Substitutions in an antibody Fv against an ArsR-type helix-turn-helix protein

The surface covered by this antibody Fv was a patch of helices and connecting loops, rich in lysine and carrying an exposed tyrosine. It belongs to an HTH arsR-type domain-containing protein from the Terrabacteria group. All structures and binding outcomes here were computed, and none was measured.

Target sequence: MEVIKSSPNGTEEEQFEFYEQIFNALADKIRLKILHSIRQSDSKSLCVCDLEELLALKQSKLSYHLKKLVDANILIAEKHGTWNYYKINEQQIQVVLNEDTCCKIL

Starting Fv: VH: EVQLVQSGAEVKKPGSSVKVSCKASGGTFIDHIISWVRQAPGQGLEWMGVIEPAFSFTNYAQKFQGRVTITADESTSTAYMELSSLRSEDTAVYYCARGESDDLTAEYWGQGTLVTVSS VL: NFMLTQPHSVSESPGKTVTISCTRSSGSSTDDYVQWYQQRPGSAPTTVIYEDTNRPSGVPDRFSGSIDSSSNSASLTISGLKTEDEADYYCQSDDRTNVSLVFGGGTKLTVL

Computed backbone of the complex, before any changes:
């Protein structure tokens, strides 16, 4: 799987843009609940159908939020047969959250 | 309580442009989705487009593509809709509408701005 | 894209119950949330139902929303009709695939 572009090593302005993009993707209650649900699952990987049941949200609303997380390289989408499964990109999370925040919220 | 306050009514000539403002109060602006909807006299609601400021995203209804521009000024909590090459059939009340954070729903509505296009 | 079809008008007497339908032309109504707006003459629309069944604060519980997947439709039900309920009602569904909003044509409710 190819890592989505990262630019934490650019100019100061490029670094602010990099972190802003990630924090904008994390700044939402539904997206935080998605991450929490995946981390609490046995497999550490869930499909949209699993998340629909866990969060009581319709598929199109979940797909919108999943796309925001994938575009920010916070989630990794992997195709298993006809299904997309989502898992947390732990490297990306560790770049922006310390251990306390990561473990208490997510 | 969130309130959306729009700029006042305008009278325009065919071929000109209009820019309607929509200022949000009582909450944050940047993490919301803002839609623009119009209503011609005696007609139903017609979606024009959307802006999602936090993600630098806009999308326009095909009918208005090329004539409409939707922008936002996060520092003043104001969204703008500019419609160019105005025609008489663009005479309508123009509304901004906002959902809750990152939601496409139109939970809050501005009071509307009448734009009259006449020669 | 899909369309939402509403009856042009409905009428009912005070104290009675009315149901306004909103039928989706393609795809499933279970995939996208439906909102309902009330618009009184000369006023901006206001939300009476969001995400299929929820009422915003201040909307009376005599307003209710429902989804019927078998007929691919949503419904707004208003019980205990009052003359103040006379208005135009619009359904709207999110088109999250195209990141757009779809509105029904509107229904004029007359309370006789």
């Amino acid at each position: 799987m190819e890592v989505i572009k990262s630019s934490p090593n650019g100019t100061e302005e490029e670094q602010f843009e990099f972190y802003e993009q990630i924090f904008n993707a994390l700044a939402d209650k539904i997206r935080l609940k998605i991450l929490h649900s995946i981390r609490q699952s046995d497999s550490k990987s869930l499909c949209v159908c699993d998340l629909e049941e866990l969060l009581a949200l319709k598929q199109s609303k979940l797909s919108y939020h999943l796309k925001k997380l994938v575009d920010a390289n916070i989630l990794i989408a992997e195709k298993h047969g006809t299904w997309n499964y989502y898992k947390i990109n732990e490297q990306q999370i560790q770049v922006v959250l310390n251990e306390d925040t990561c473990c208490k919220i997510l | 309580e969130v309130q959306l306050v729009q700029s006042g009514a305008e009278v325009k000539k065919p071929g000109s442009s209009v820019k309607v403002s929509c200022k949000a109060s009582g909450g944050t602006f940047i993490d919301h989705i803002i839609s623009w909807v119009r209503q011609a006299p005696g007609q139903g609601l017609e979606w024009m487009g959307v802006i999602e400021p936090a993600f630098s995203f806009t999308n326009y209804a095909q009918k208005f593509q090329g004539r409409v521009t939707i922008t936002a000024d996060e520092s003043t909590s104001t969204a703008y809709m500019e419609l160019s090459s105005l025609r008489s059939e663009d005479t309508a009340v123009y509304y901004c509408a906002r959902g809750e954070s990152d939601d496409l729903t139109a939970e809050y509505w501005g009071q509307g701005t009448l734009v009259t296009v006449s020669s | 894209n899909f369309m939402l079809t509403q009856p042009h008008s409905v009428s009912e007497s005070p104290g009675k119950t009315v149901t306004i339908s909103c039928t989706r032309s393609s795809g499933s109504s279970t995939d996208d949330y439906v909102q309902w707006y009330q618009q009184r003459p000369g006023s901006a629309p206001t939300t009476v139902i969001y995400e299929d069944t929820n009422r915003p604060s201040g909307v009376p519980d005599r307003f209710s929303g429902s989804i019927d997947s078998s007929s691919n439709s949503a419904s707004l039900t208003i019980s205990g009709l009052k003359t103040e309920d006379e208005a135009d009602y619009y359904c709207q569904s999110d088109d999250r695939t195209n990141v757009s909003l779809v509105f029904g044509g509107g229904t004029k409710l007359t309370v006789l």

Fv residues are marked heavy or light, and unmarked residues belong to the target. Numbering runs sequentially along each chain and follows no antibody scheme.

The first round tried heavy E52Q in CDR-H2, where the glutamate lay against Y64, hydrogen-bonded to it and formed a salt bridge with K68. Predicted affinity was much lower than for the starting design. The variant could not be placed reliably on the target, but the starting interface may have depended on the charge pair that the amide removed.

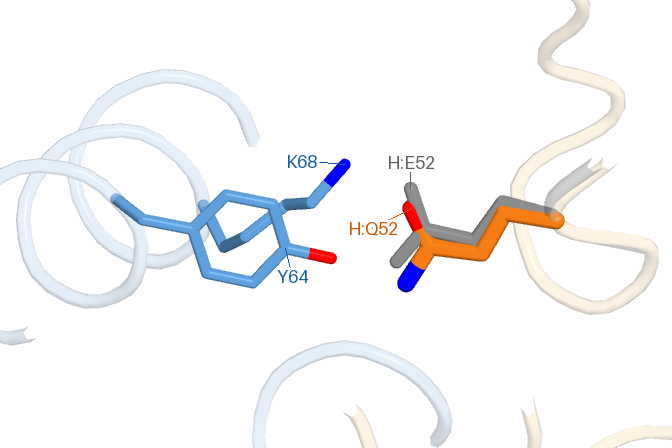
Heavy E52Q laid onto the earlier pose near Y64 and K68, with the old side chain gray, the new one orange and target residues blue. The close-ups each come from a single predicted structure, whose polar contacts are dashed; the discussion ignores those that don't recur across predictions.

Round two, again from the start, made heavy F55Y in the same loop. The phenylalanine rested on N24, A25 and K68. Adding the hydroxyl lowered predicted affinity and left the binding geometry uncertain. Possibly the site offered that polar group too little room or no partner.

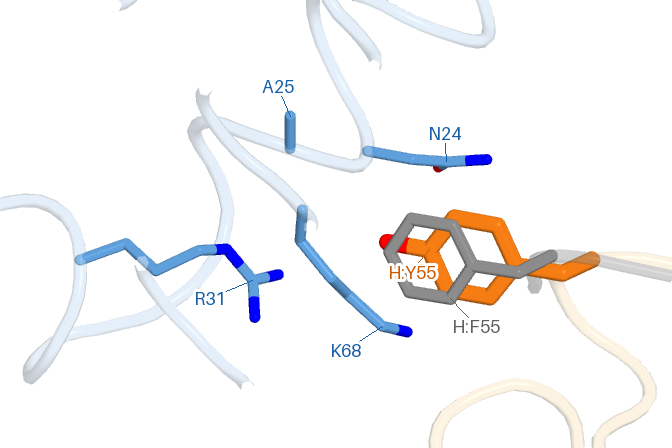
Heavy F55Y with target N24, A25, R31 and K68.

Heavy F55S next replaced that ring over N24, A25 and K68 with a small polar side chain. Predicted affinity came out lower than at the start. No dependable structure emerged, though lost nonpolar contact is a reasonable explanation.

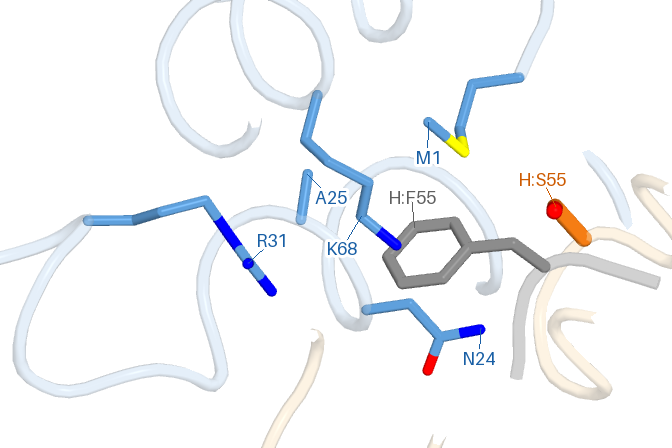
Heavy F55S with target M1, N24, A25, R31 and K68.

Round four offered the same three target residues a branched aliphatic group, through heavy F55V. Here predicted affinity was much lower, again without a trustworthy pose. Together, the three substitutions suggested that the site suited the reach and flat shape of a plain phenyl ring, and that hydrophobicity alone was insufficient.

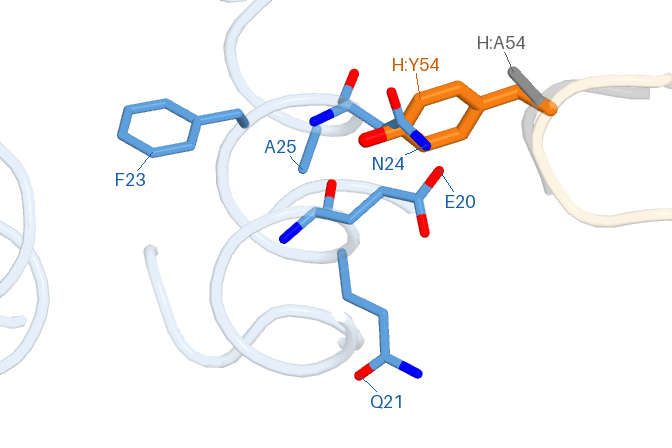
Heavy F55V with target N24, A25, R31 and K68.

In round five, heavy A54Y enlarged the neighboring alanine, which made a backbone hydrogen bond to N24. The result was far lower predicted affinity than at the start. Its contacts could not be assigned, but with the main chain so near the target helix, a tyrosine probably did not fit.

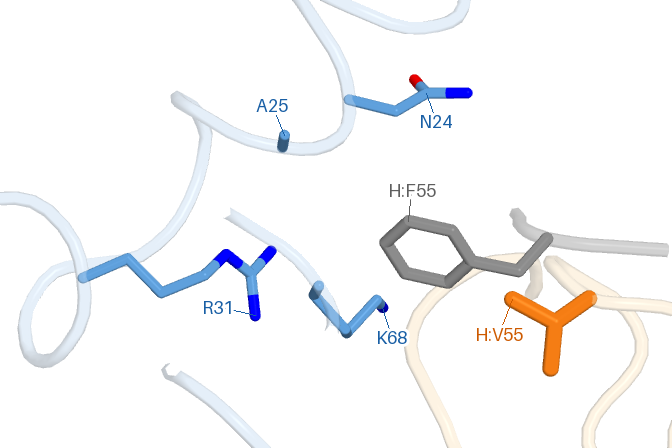
Heavy A54Y laid onto the earlier pose, with target E20, Q21, F23, N24 and A25.

Round six moved to CDR-L1 with light Y33Q. The tyrosine lay along K58 and K61 and hydrogen-bonded to the K58 backbone. Predicted affinity was much lower, and the modelled complex was unreliable. Glutamine can form hydrogen bonds, but presumably could not replace a broad ring against the lysines' aliphatic stems.

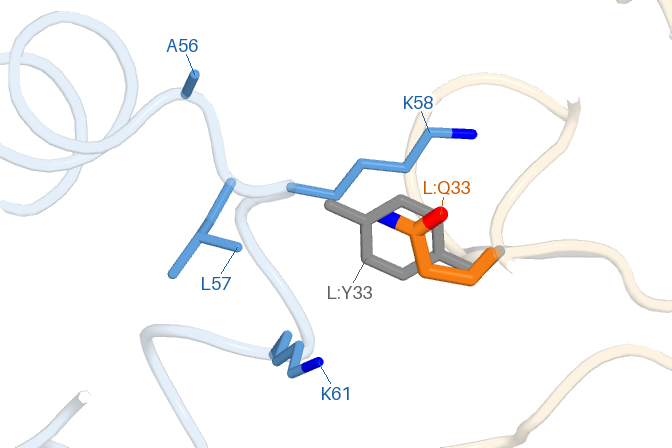
Light Y33Q laid onto the earlier pose, with target A56, L57, K58 and K61.

Heavy D31L, in round seven, replaced a CDR-H1 aspartate that had no consistent contact with the target. Predicted affinity was higher, and this became the best design so far. The leucine settled against A27, while heavy E74 in the framework came near the similarly charged E20. The gain may have come from the new packing, or from removing an acid near a loop that also carries D28.

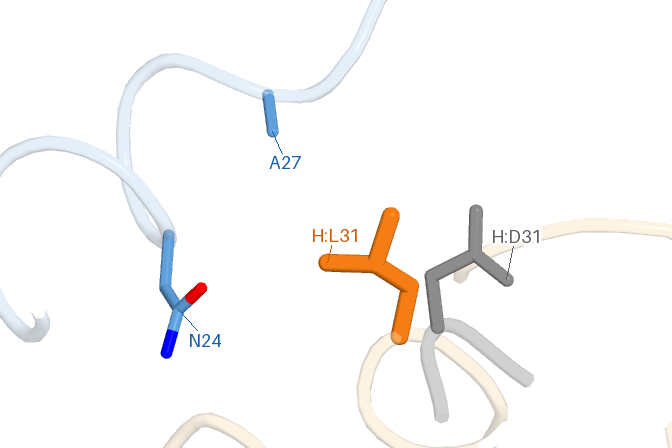
Heavy D31L with target N24 and A27.

With heavy L31 carried forward, round eight combined light Y33V and light D52W. The tyrosine had contacted K58 and K61, and the CDR-L2 aspartate had formed a salt bridge with K58. The pair gave much lower predicted affinity than the best design so far. No credible pose was obtained. Both substitutions removed partners of K58, a plausible cause, but their shares could not be separated.

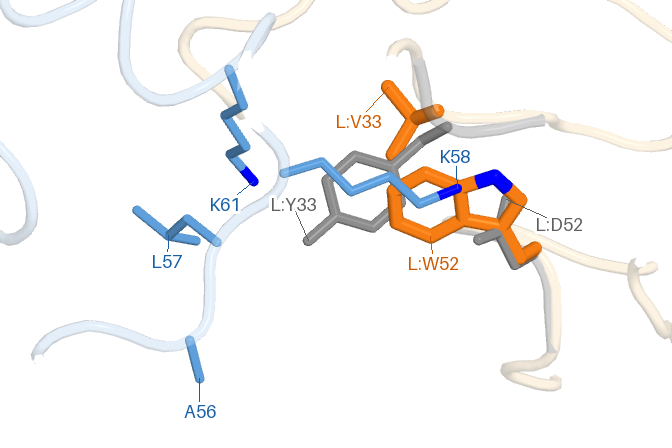
Light Y33V and light D52W laid onto the earlier pose, with target A56, L57, K58 and K61.

Round nine paired heavy I33K, at a CDR-H1 isoleucine that only grazed Y64, with light D52E, which lengthened the acid bridging to K58. Predicted affinity was lower. The lysine still grazed Y64 and the glutamate kept the salt bridge, so the contacts did not explain the loss or assign it to either substitution.

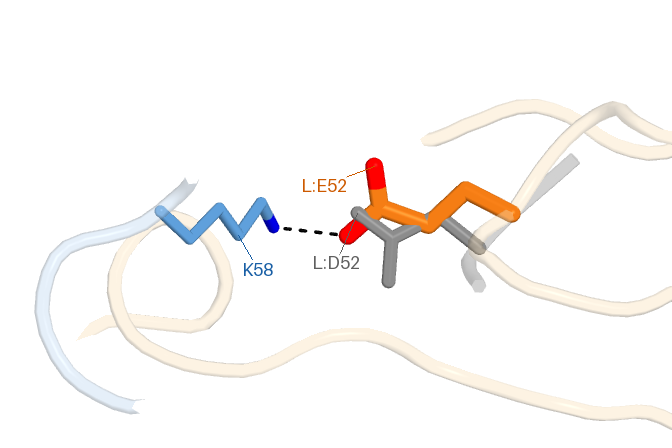
Light D52E with target K58.

Round ten returned to heavy E52Q, now alongside heavy L31. The glutamate still had its hydrogen bond to Y64 and salt bridge to K68. This time predicted affinity was essentially unchanged, and the substitution was not kept. The glutamine hydrogen-bonded to both residues, heavy L31 reached N24, and heavy D102 in CDR-H3 gained packing and a hydrogen bond with Y64. The need for the charge apparently depended on context, with the leucine perhaps steadying the interface enough for a neutral amide to serve.

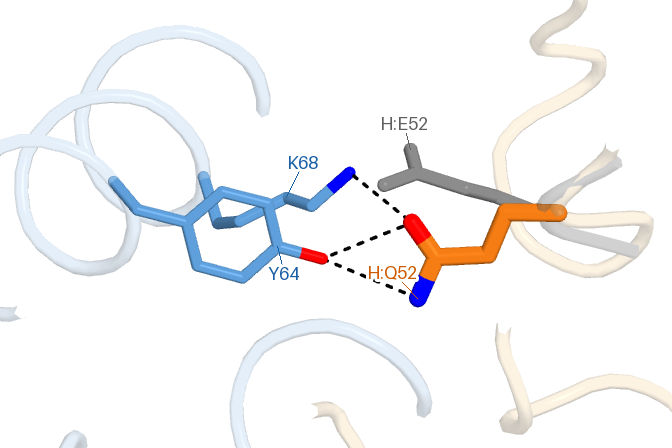
Heavy E52Q with target Y64 and K68.

Heavy E52R then put a long, positive side chain in place of the glutamate that engaged Y64 and K68. Predicted affinity was much lower than for the best design so far. The complex could not be modelled with confidence, but repulsion from K68 and crowding were likely causes.

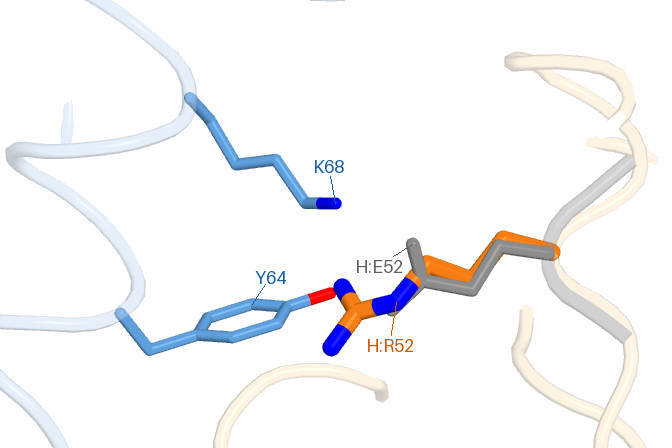
Heavy E52R laid onto the earlier pose, with target Y64 and K68.

Round twelve made light R96Y in CDR-L3, where the arginine leaned on S60 alone. The variant had higher predicted affinity and became the best design so far. The tyrosine spread across S60, K61 and Y64, and heavy D102 gained a hydrogen bond to Y64, although light S29 lost its backbone hydrogen bond to K58. The ring probably covered this helix better while also removing positive charge from beside a basic surface.

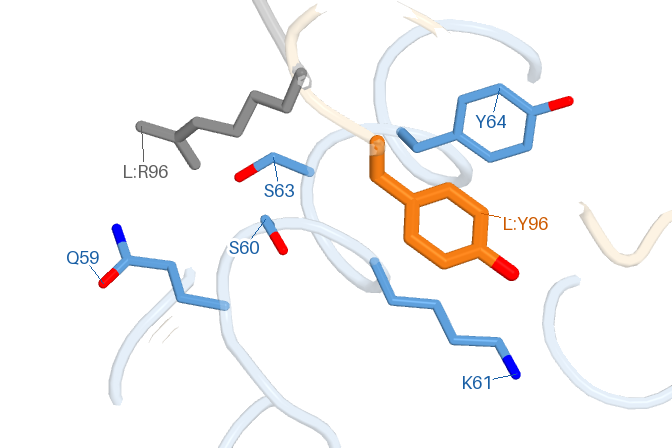
Light R96Y with target Q59, S60, K61, S63 and Y64.

On the design carrying heavy L31 and light Y96, round thirteen tried light D52R at the aspartate paired with K58. Reversing the charge lowered predicted affinity. The arginine hardly reached K58, and CDR-L1 lost hydrogen bonds from light D31 to S60 and from light D32 to K58 and S60. The salt bridge may therefore have helped hold the neighboring loop against the target.

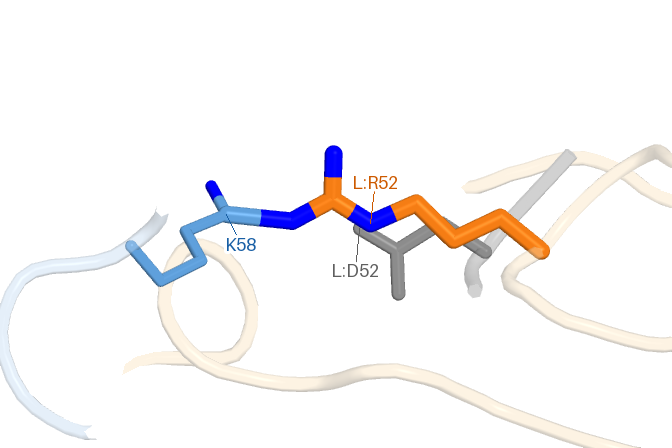
Light D52R with target K58.

Heavy L31K followed, at a leucine that by then touched both N24 and A27. Predicted affinity stayed about level, and the leucine was retained. The lysine only brushed A27, and heavy D102 lost its hydrogen bond to Y64. Since lysine did as well with so little contact, the gain in round seven may have owed more to removing aspartate than to leucine's packing.

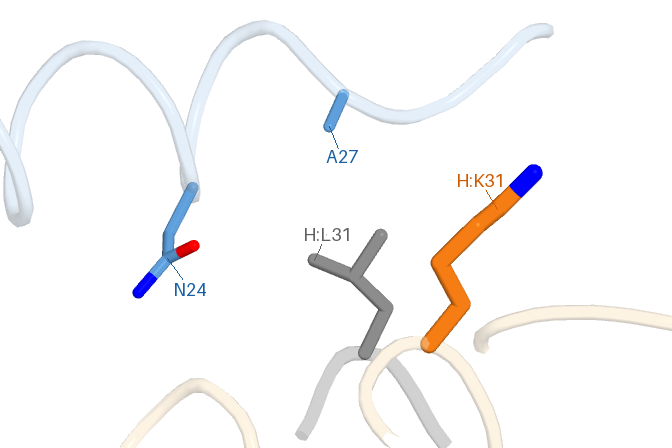
Heavy L31K with target N24 and A27.

Round fifteen combined light D32E and light Y96K. The aspartate made a backbone hydrogen bond to K58 and a hydrogen bond to S60, while the tyrosine covered S60, K61 and Y64. Predicted affinity was far lower. The glutamate kept both bonds and added packing on S60, but the lysine touched only S60. Y64 also lost its packing with heavy E52 and its hydrogen bond with heavy D102, though light S29 regained K58. Exchanging the ring for a positive charge seemed the likelier cause, but neither substitution was tested alone.

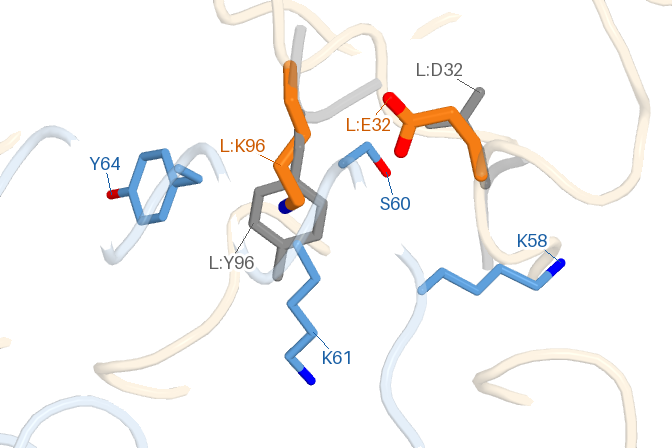
Light Y96K and light D32E with target K58, S60, K61 and Y64.

Light D32S, in round sixteen, shortened the same aspartate that bonded to K58 and S60. It gave lower predicted affinity than the best design so far. The backbone bond to K58 survived and light S29 regained its own, but the hydrogen bond to S60 disappeared. Serine was probably too short to reach.

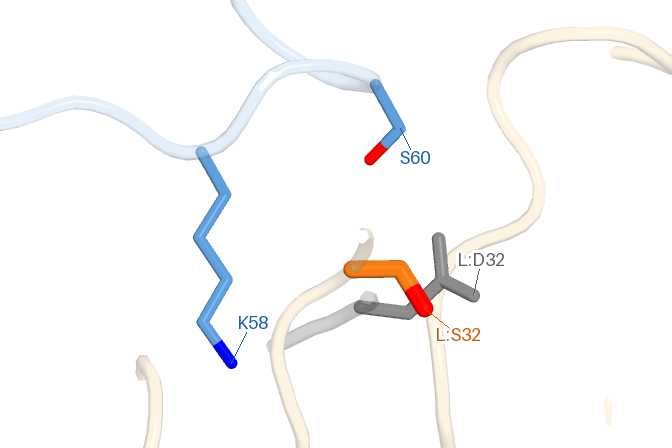
Light D32S with target K58 and S60.

Round seventeen joined heavy I30K, at a CDR-H1 isoleucine in faint contact with E20 and N24, to light D32H, at the aspartate bonded to K58 and S60. Predicted affinity was higher, and both were kept. The lysine formed a salt bridge with E20, perhaps offsetting the nearby heavy E74, while the histidine preserved both hydrogen bonds and packed against S60. Light S29 and light D31 gained backbone hydrogen bonds to K58 and S60, respectively. Heavy D102 replaced heavy E52 in packing on Y64, and heavy D103 lost its salt bridge with K61. Either substitution, or both, could have supplied the gain.

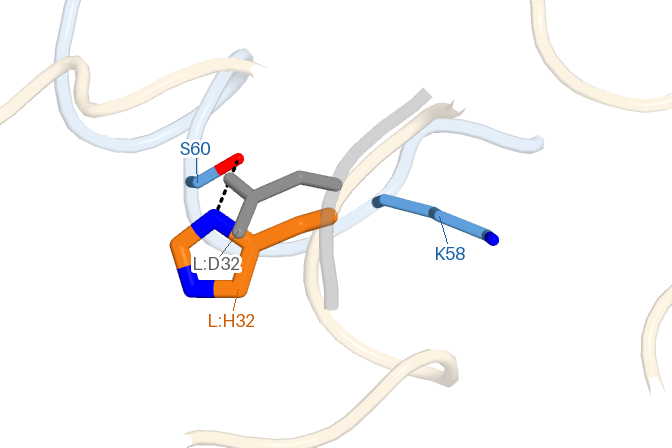
Light D32H with target K58 and S60.

That variant was the best overall, with much higher predicted affinity than the start and a confidently modelled interface. It carried heavy I30K, heavy D31L, light D32H and light R96Y.

Final Fv: VH: EVQLVQSGAEVKKPGSSVKVSCKASGGTFKLHIISWVRQAPGQGLEWMGVIEPAFSFTNYAQKFQGRVTITADESTSTAYMELSSLRSEDTAVYYCARGESDDLTAEYWGQGTLVTVSS VL: NFMLTQPHSVSESPGKTVTISCTRSSGSSTDHYVQWYQQRPGSAPTTVIYEDTNRPSGVPDRFSGSIDSSSNSASLTISGLKTEDEADYYCQSDDYTNVSLVFGGGTKLTVL

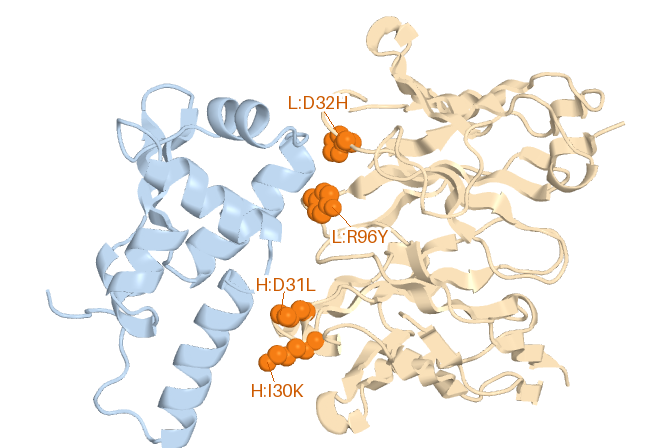
The whole final complex, with the target pale blue, the Fv pale orange and side chains that differ from the start as orange spheres.

Against this target, the predictions favored aromatic rings laid over the surface, with acids meeting its basic residues. The rings were heavy F55 on N24, A25 and K68, light Y33 on K58 and K61, and light Y96 on S60, K61 and Y64. Among the acids, light D52 met K58 and heavy E52 met K68, although glutamine could replace the latter once heavy L31 was present. Heavy D102 and light E51 paired with R31 and K61 but were never varied.

The predictions also favored a small residue at heavy 54, leucine or lysine over aspartate at heavy 31, and a side chain at light 32 long enough to hydrogen-bond to S60. A lysine at heavy 30 facing E20 was favored in company with light H32. They argued against adding bulk at heavy 54, altering the rings at heavy 55 or light 33, and placing positive charge at heavy 52, light 52 or light 96, close to the target's own lysines.